# Tuning an antibody against DndE, mutation by mutation

The target, the Bacillaceae DNA sulfur modification protein DndE: MNFRLKTTEEVAEILKELQSTTNLRPNLLSRIAISLSVLEKSIPNYVESDLNGLDFNRATLTGDQDYFYKAIITQHFGKPLTEEEYFPDLFNAHLTRGIEILSNEYKHLGNYEKLLNYLVNISITQLGEV

The starting antibody Fv: VH: QVQLVQSGAEVAKPGTSVKLSCKASGYLSPEYEVQWVKQRPGQGLEWIGTINPESGETGYAQKFQGKATLTADKSSKTVYMHLSSLASEDSAVYYCAREEAVNGDEGEYWGQGTSVTVSS VL: DIVMTQSHLSMSTSLGDPVSITCKASQDIGYYIAWYQQKPGQSPRRLIYSAFIRDIGVPDRFTGSGAGTDFTFTISSVQAEDLAVYYCQQSNNEPYTFGGGTKLEIK

This is the structural model for those sequences.
């Protein structure tokens, strides 16, 4: 059944590091990562191997907001997605790219408060497009 | 919130069988499985097997093959464990447990346990 | 079957001190380990899954680390209510075996 998603080992290590330094839970970090990934116009590279990381249930990844993540990924893709096209593979591609973005921004910014400011500023920019 | 309520204590004679139940309340996601765990008095936890209540698919530890049989009734949100050919080593507390997503966070919920005593 | 080995049957510690409990898997299980607390007379409670992720409602003083075969569960500042037996469990391959348990005693 397509309710499960396995990350790469690299993503698992990044999530572990970010949880330790930010005290943000991996499911929240994953949702932030999706939001960051869709800001890049290109379609993220699909993850085709090395799925030896964390194993997430879809309900844990998206919580009560699955419709939102499906909507923003579909809008980014530019055409309708079947359920099988959306999850887990395209979702995992966005997660993987987004986690790398989040990790790089955290390393560059150097602390949790600066990371929060970055995320708030990104959110304001997105909302301004209405 | 998910709660698991298990059936009451059992006293049984050697060579007989018992059927234990584990009833869930609250919303249940179809992808989560129920696991069963044995604990003899003063001893550790021992994994028996798992069942997906939606599909009926099961898996068992080798030592419980033929001893335990897991079934599910989706309409009543109840899973069952049948223990056959009871012997003294089957005297234990038996737990059921399942995972569930709660507001986007994962939790694991355990029944209160069912004591089975096999006596002559 | 994957054997989960907890090297200490019991440990004693003082309130407020850190304590670490270890678990070794007989083969590589990646991140697929959980840590359980069982207080006297109670059902087990999962505290940590996927090696380092706390279950909902679990206090920050409980942490997990490791990957592969060597795993550590840590209580950063032991509280009186932490008197329990602690078990690891792998979920990489069926049967999802438990470690033998480590009893934590508070001096």
């Amino acid at each position: 059944m397509n309710f499960r998603l396995k990350t790469t080992e690299e993503v698992a290590e990044i999530l572990k590091e970010l949880q330790s330094t930010t005290n943000l839970r991996p499911n929240l970090l994953s949702r932030i990562a999706i939001s960051l990934s869709v800001l890049e116009k290109s379609i993220p590279n699909y993850v085709e191997s090395d799925l030896n990381g964390l194993d997430f249930n879809r309900a844990t990844l998206t919580g009560d907001q699955d419709y939102f993540y499906k909507a923003i990924i579909t809008q980014h893709f530019g055409k309708p997605l079947t359920e099988e096209e959306y999850f887990p593979d395209l979702f995992n591609a966005h997660l993987t790219r987004g986690i790398e973005i989040l990790s790089n921004e955290y390393k560059h910014l150097g602390n949790y408060e600066k990371l929060l400011n970055y995320l708030v500023n990104i959110s304001i920019t997105q909302l301004g497009e209405v | 919130q998910v709660q698991l309520v298990q059936s009451g204590a059992e006293v049984a004679k050697p060579g007989t069988s018992v059927k234990l139940s584990c009833k869930a309340s609250g919303y249940l996601s179809p992808e989560y499985e129920v696991q069963w765990v044995k604990q003899r008095p003063g001893q550790g936890l021992e994994w028996i097997g798992t069942i997906n209540p939606e599909s009926g698919e099961t898996g068992y530890a080798q030592k419980f093959q033929g001893k335990a049989t897991l079934t599910a009734d989706k309409s009543s949100k109840t899973v069952y464990m049948h223990l056959s050919s009871l012997a003294s080593e089957d005297s234990a507390v038996y737990y059921c447990a399942r995972e569930e997503a709660v507001n986007g966070d994962e939790g694991e919920y355990w029944g209160q346990g069912t004591s089975v005593t096999v006596s002559s | 079957d994957i054997v989960m080995t907890q090297s200490h049957l019991s440990m004693s510690t003082s309130l407020g001190d850190p304590v670490s409990i270890t678990c070794k898997a007989s083969q590589d299980i990646g991140y697929y380990i959980a840590w359980y607390q069982q207080k006297p007379g109670q059902s087990p409670r999962r505290l940590i899954y996927s090696a380092f992720i706390r279950d909902i409602g679990v206090p920050d003083r409980f942490t997990g680390s490791g990957a592969g075969t060597d795993f550590t569960f840590t209580i950063s500042s032991v509280q009186a209510e932490d008197l329990a037996v602690y078990y690891c469990q792998q979920s990489n391959n069926e049967p999802y075996t438990f470690g033998g348990g480590t009893k934590l005693e508070i001096k």

The site combines a helical face (Ala12 to Gln19), the region around Arg25, and strand residues including Leu54 and Asn57. Antibody residues are marked VH or VL and numbered sequentially along each chain; unmarked residues belong to the target. All structures and outcomes here are computed, not measured.

## Step 1: VH E31Y + VL Y31N + F52L

What would you expect these mutations to do to binding?

Prediction: A large decline. No reliable pose emerges. Originally, VH Glu31 hydrogen-bonds to Asn57, while VL Tyr31 and Phe52 pack against Leu54 and the helix. Losing both rings may be costly, but no mutation is isolated.

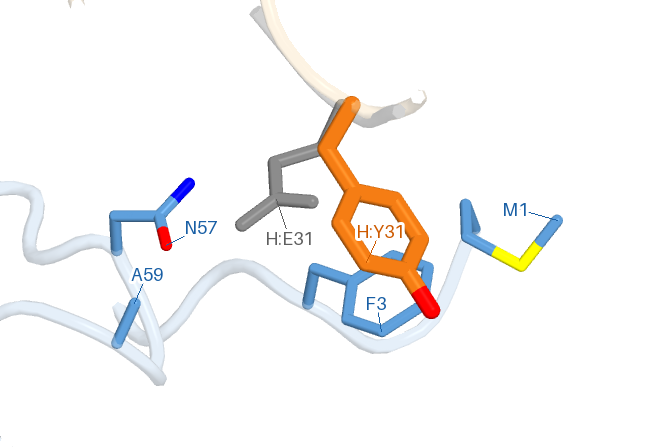
VH E31Y overlaid on the earlier pose near Phe3 and Asn57, with the old side chain gray, the new orange and target residues blue. Here and below, any dashes link polar atoms that lie close in one sampled model; only those that persist from model to model count as bonds in the text.

## Step 2: VH D105L

Is this CDR-H3 mutation enhancing, neutral or detrimental?

Prediction: Detrimental. Leucine still packs on Arg25, but cannot reproduce aspartate's salt bridge to it or hydrogen bond to Asn27, which probably explains the drop.

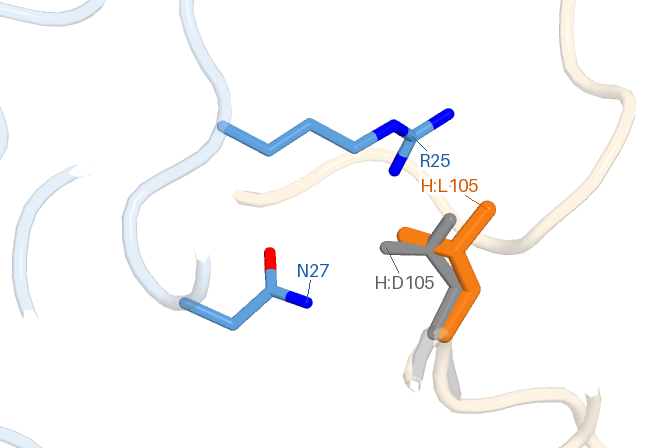
VH D105L beside Arg25 and Asn27.

## Step 3: VH E31T + Y32N

Does this CDR-H1 pair disrupt association?

Prediction: Yes, association weakens. VH Thr31 keeps glutamate's contact with Phe3 but loses Asn57, which VH Asn32 only grazes where tyrosine packed. The shorter side chains seem to lack reach.

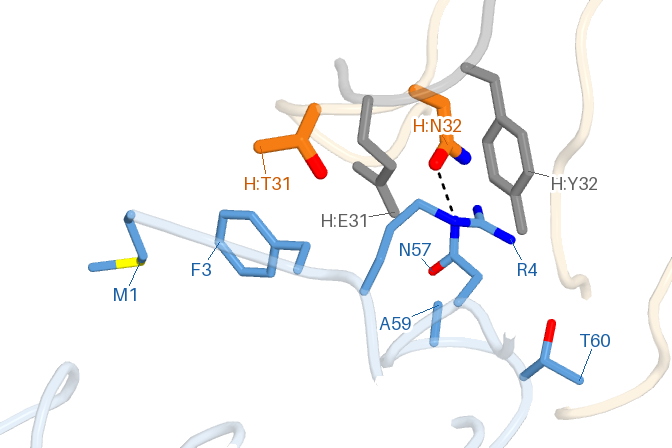
VH E31T + Y32N near Phe3 and Asn57.

## Step 4: VL F52Y

How should binding respond to a hydroxyl on this CDR-L2 ring?

Prediction: A decline. Tyrosine retains packing on Leu15, Lys16 and Leu54, trading a backbone hydrogen bond to Gln19 for bonds to the Ala12 and Lys16 backbone. These contacts do not explain the loss.

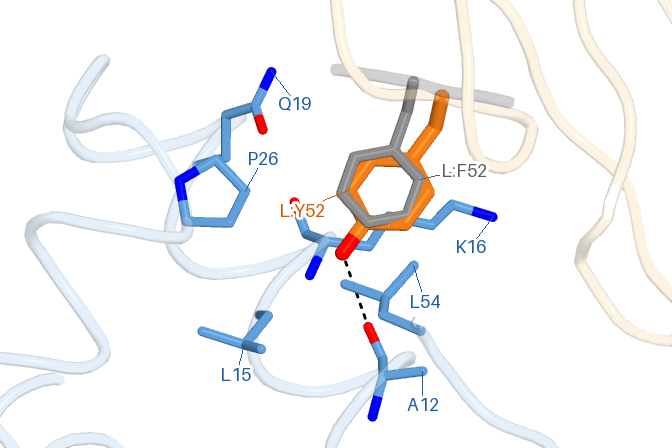
VL F52Y among Ala12, Leu15, Lys16, Gln19 and Leu54.

## Step 5: VL Y32N

Does this CDR-L1 mutation raise affinity, lower it or neither?

Prediction: It raises it. Tyrosine packed on Asp55 and hydrogen-bonded to the Gly53 backbone, whereas asparagine makes no stable contact, so the gain has no obvious cause. This becomes the working design.

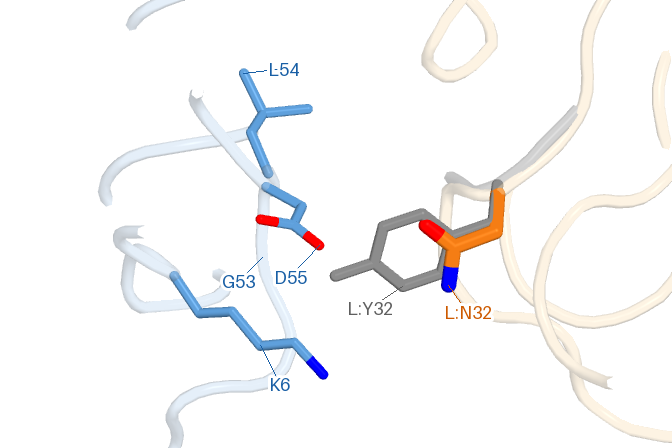
VL Y32N near Gly53 and Asp55.

## Step 6: VH G104E + VL Y31N + R54M

Do these mutations interfere with association?

Prediction: Yes, severely. VH Glu104 adds a salt bridge to Arg31, and VL Met54 preserves the backbone bond to Arg25. VL Asn31, however, keeps only Leu54, giving up tyrosine's contacts with Glu9, Ala12, Glu13 and Gly53. That loss is a plausible, unproven culprit.

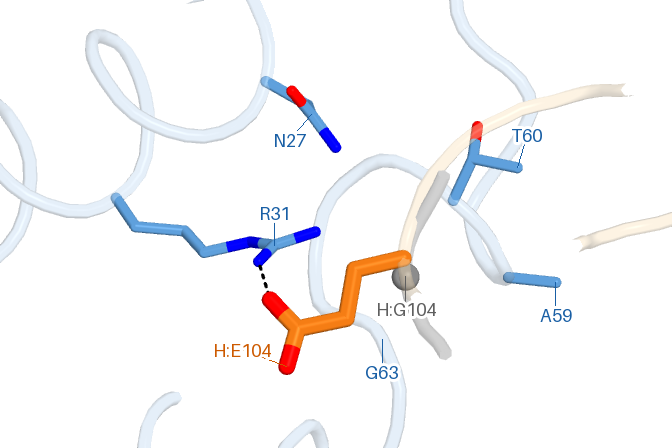
VH G104E near Asn27, Arg31 and Gly63.

## Step 7: VL F52W

What would you anticipate from a larger ring?

Prediction: Essentially no change. Tryptophan extends packing to Leu15, Gln19 and Pro26, but the backbone bond to Gln19 disappears, as does VH Asp105's bond to Asn27. Gains and losses may cancel, and phenylalanine stays.

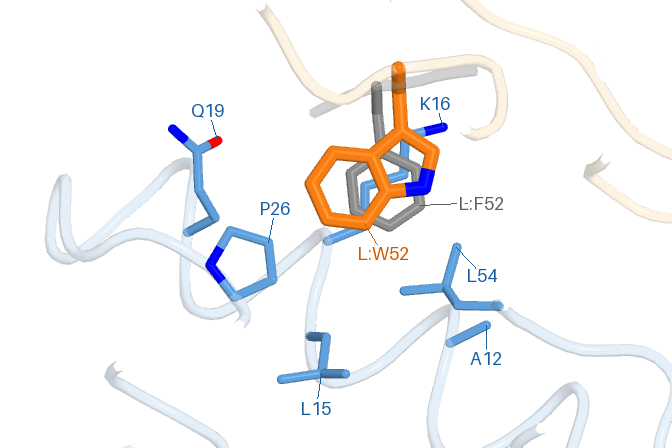
VL F52W among Leu15, Lys16, Gln19, Pro26 and Leu54.

## Step 8: VL Y31N + S50T + D55N

Is this combination enhancing, neutral or detrimental?

Prediction: Strongly detrimental. The model finds no convincing pose. VL Ser50 and Asp55 only brushed Leu54 and Arg25, respectively, so suspicion again falls on removing the well-packed VL Tyr31.

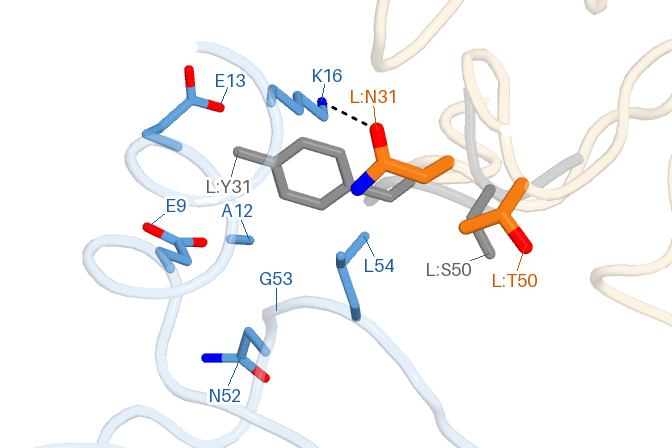
VL Y31N + S50T near Ala12, Glu13 and Leu54.

## Step 9: VH G104R + VL I53Y

Does this pair disrupt association?

Prediction: Yes, severely. The pose becomes uncertain. VH Gly104 bonded through its backbone to Asn27 and Arg31, and VL Ile53 packed on Pro26. Arginine might repel Arg31, or tyrosine might crowd Pro26.

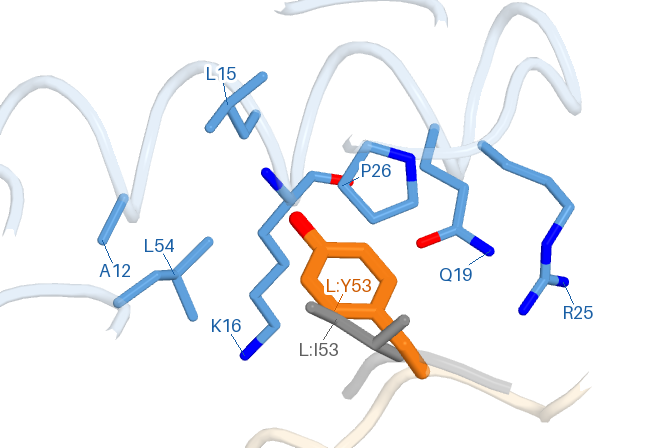
VL I53Y near Arg25, Pro26 and Leu54.

## Step 10: VH D105L + VL F52Y + N92K

What happens to binding when these are combined?

Prediction: An improvement. In CDR-L3, VL Lys92 hydrogen-bonds to Asn52 and the Asp50 backbone, where asparagine had no lasting contact. VH Leu105 swaps polar bonds for packing on Arg25, and VL Tyr52 bonds to the Lys16 backbone. Elsewhere, VH Glu99 gains a salt bridge to Arg4, and VL Asp28 bonds to Asn52.

D105L and F52Y each hurt the starting design, suggesting that lysine's reach helps, though the background has also changed. All three join the working design.

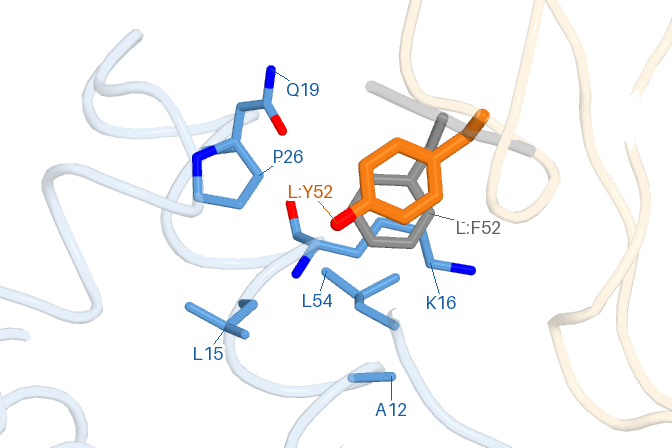
VL F52Y beside Lys16, Gln19 and Leu54.

## Step 11: VL I33L + I53L

Do these swaps raise affinity, lower it or neither?

Prediction: They raise it. VL position 33 has no steady target contact before or after. VL Leu53 keeps Pro26 but loses Leu54, while VL Tyr52 gains a bond to Gln19 and VL Ser50 loosens its hold. The loops may settle better, though the contacts are inconclusive. Both mutations carry forward.

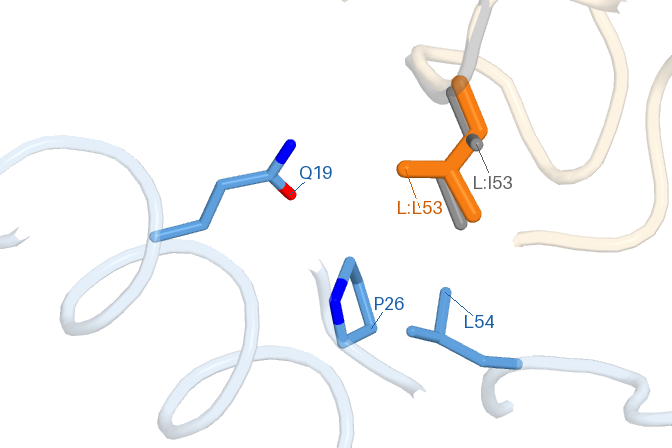
VL I53L near Gln19, Pro26 and Leu54.

## Step 12: VH L105D

Does restoring aspartate disturb association?

Prediction: No, association is about the same. The Arg25 salt bridge returns and VH Glu106 pairs with Arg4, but VL Tyr52 loses its Gln19 bond. Charge here appears optional in this background, and leucine stays.

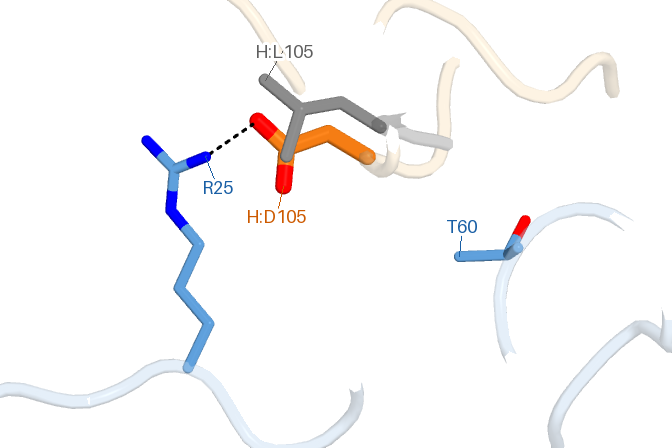
VH L105D near Arg25 and Thr60.

## Step 13: VL N32K + S50T

What would you expect for binding here?

Prediction: A large decline. No dependable pose is found. In the working design, VL Asn32 now hydrogen-bonds to Lys6 and the Leu51 backbone, while VL Ser50 skims Leu54 and Asp55. Lysine could repel Lys6, though threonine may share the blame.

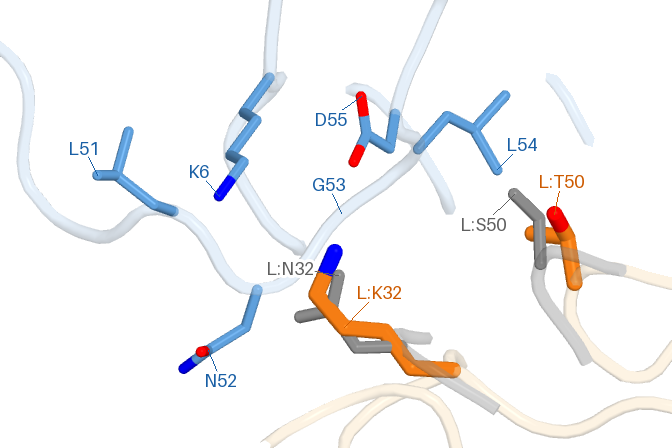
VL N32K + S50T near Lys6, Leu51, Leu54 and Asp55.

## Step 14: VL Y52F + K92M

Is this pair enhancing, neutral or detrimental?

Prediction: Strongly detrimental. VL Phe52 still packs on Lys16 and Leu54 but lacks the Gln19 bond. Methionine, without lysine's amine, loses the bonds to Asp50 and Asn52. VL Asp28 and Asn32 also lose hydrogen bonds, suggesting an interdependent polar network.

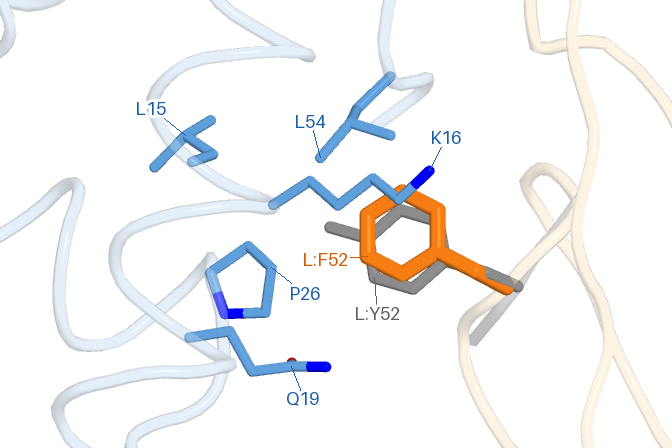
VL Y52F beside Lys16, Gln19 and Leu54.

## Step 15: VH L105V + VL N32L

Do these mutations disrupt association?

Prediction: Yes, association weakens. The shorter VH Val105 hardly reaches Arg25. VL Leu32 packs on Lys6 and Asn52 but cannot replace asparagine's hydrogen bonds. Either change could be responsible.

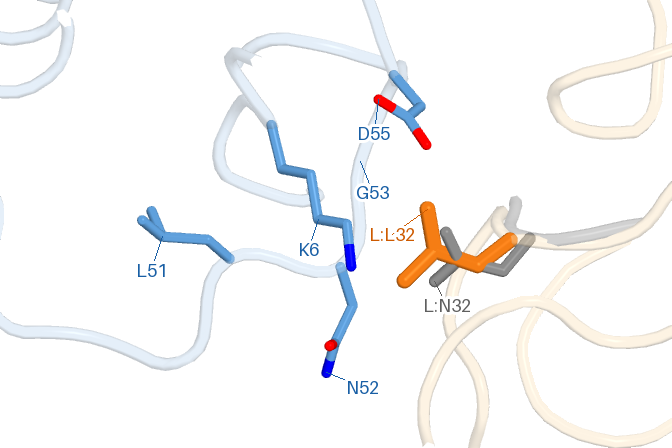
VL N32L near Lys6, Leu51 and Asn52.

## Step 16: VL Y31D + Y52R + S91A

What outcome for binding would you anticipate?

Prediction: A large decline. No trustworthy pose results. Both tyrosines packed on Lys16 and Leu54, and VL Ser91 bonded to Lys6 through its backbone. Besides removing the rings, the mutations may put aspartate near Glu13 and arginine near Lys16, inviting repulsion.

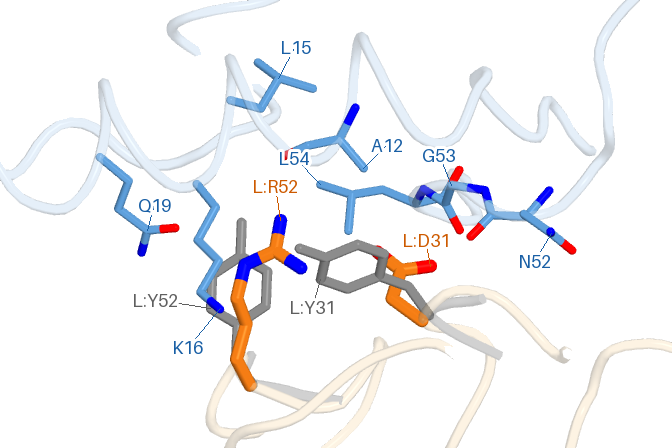
VL Y31D + Y52R overlaid on the earlier pose near Ala12, Lys16 and Leu54.

## What DndE wants from a binder

The best design comes from step 11 and carries VH D105L with VL Y32N + I33L + F52Y + I53L + N92K. Its modelled interface is confident, and its predicted binding is far better than the start's.

Its sequence: VH: QVQLVQSGAEVAKPGTSVKLSCKASGYLSPEYEVQWVKQRPGQGLEWIGTINPESGETGYAQKFQGKATLTADKSSKTVYMHLSSLASEDSAVYYCAREEAVNGLEGEYWGQGTSVTVSS VL: DIVMTQSHLSMSTSLGDPVSITCKASQDIGYNLAWYQQKPGQSPRRLIYSAYLRDIGVPDRFTGSGAGTDFTFTISSVQAEDLAVYYCQQSKNEPYTFGGGTKLEIK

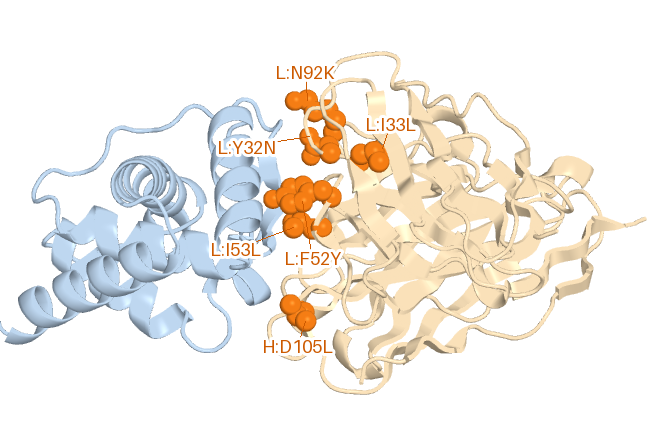
The final complex, with the target pale blue, the antibody pale orange and mutated side chains as orange spheres.

The predictions favor aromatic rings at VL 31 and 52, covering the helix and Leu54. Every variant lacking VL Tyr31 fares far worse, though each has other mutations too. Near Lys6 and Asp50 to Asn52, they favor hydrogen-bonding side chains: compact asparagine at VL 32 and long lysine at VL 92. Leucine at VL 53 suits Pro26, with leucine at VL 33 as its partner mutation.

On VH, the favored designs keep Glu31 on Phe3, Tyr32 on Asn57, Glu99 paired with Arg4, and Gly104 bonded to Asn27. VH 105 accepts leucine or aspartate against Arg25 in the final background.

The predictions argue against shrinking the VL 31 and 52 rings, making VL 32 or 92 nonpolar, or adding positive charge beside Lys6, Lys16 or Arg31, although those warnings all rest on combined mutations.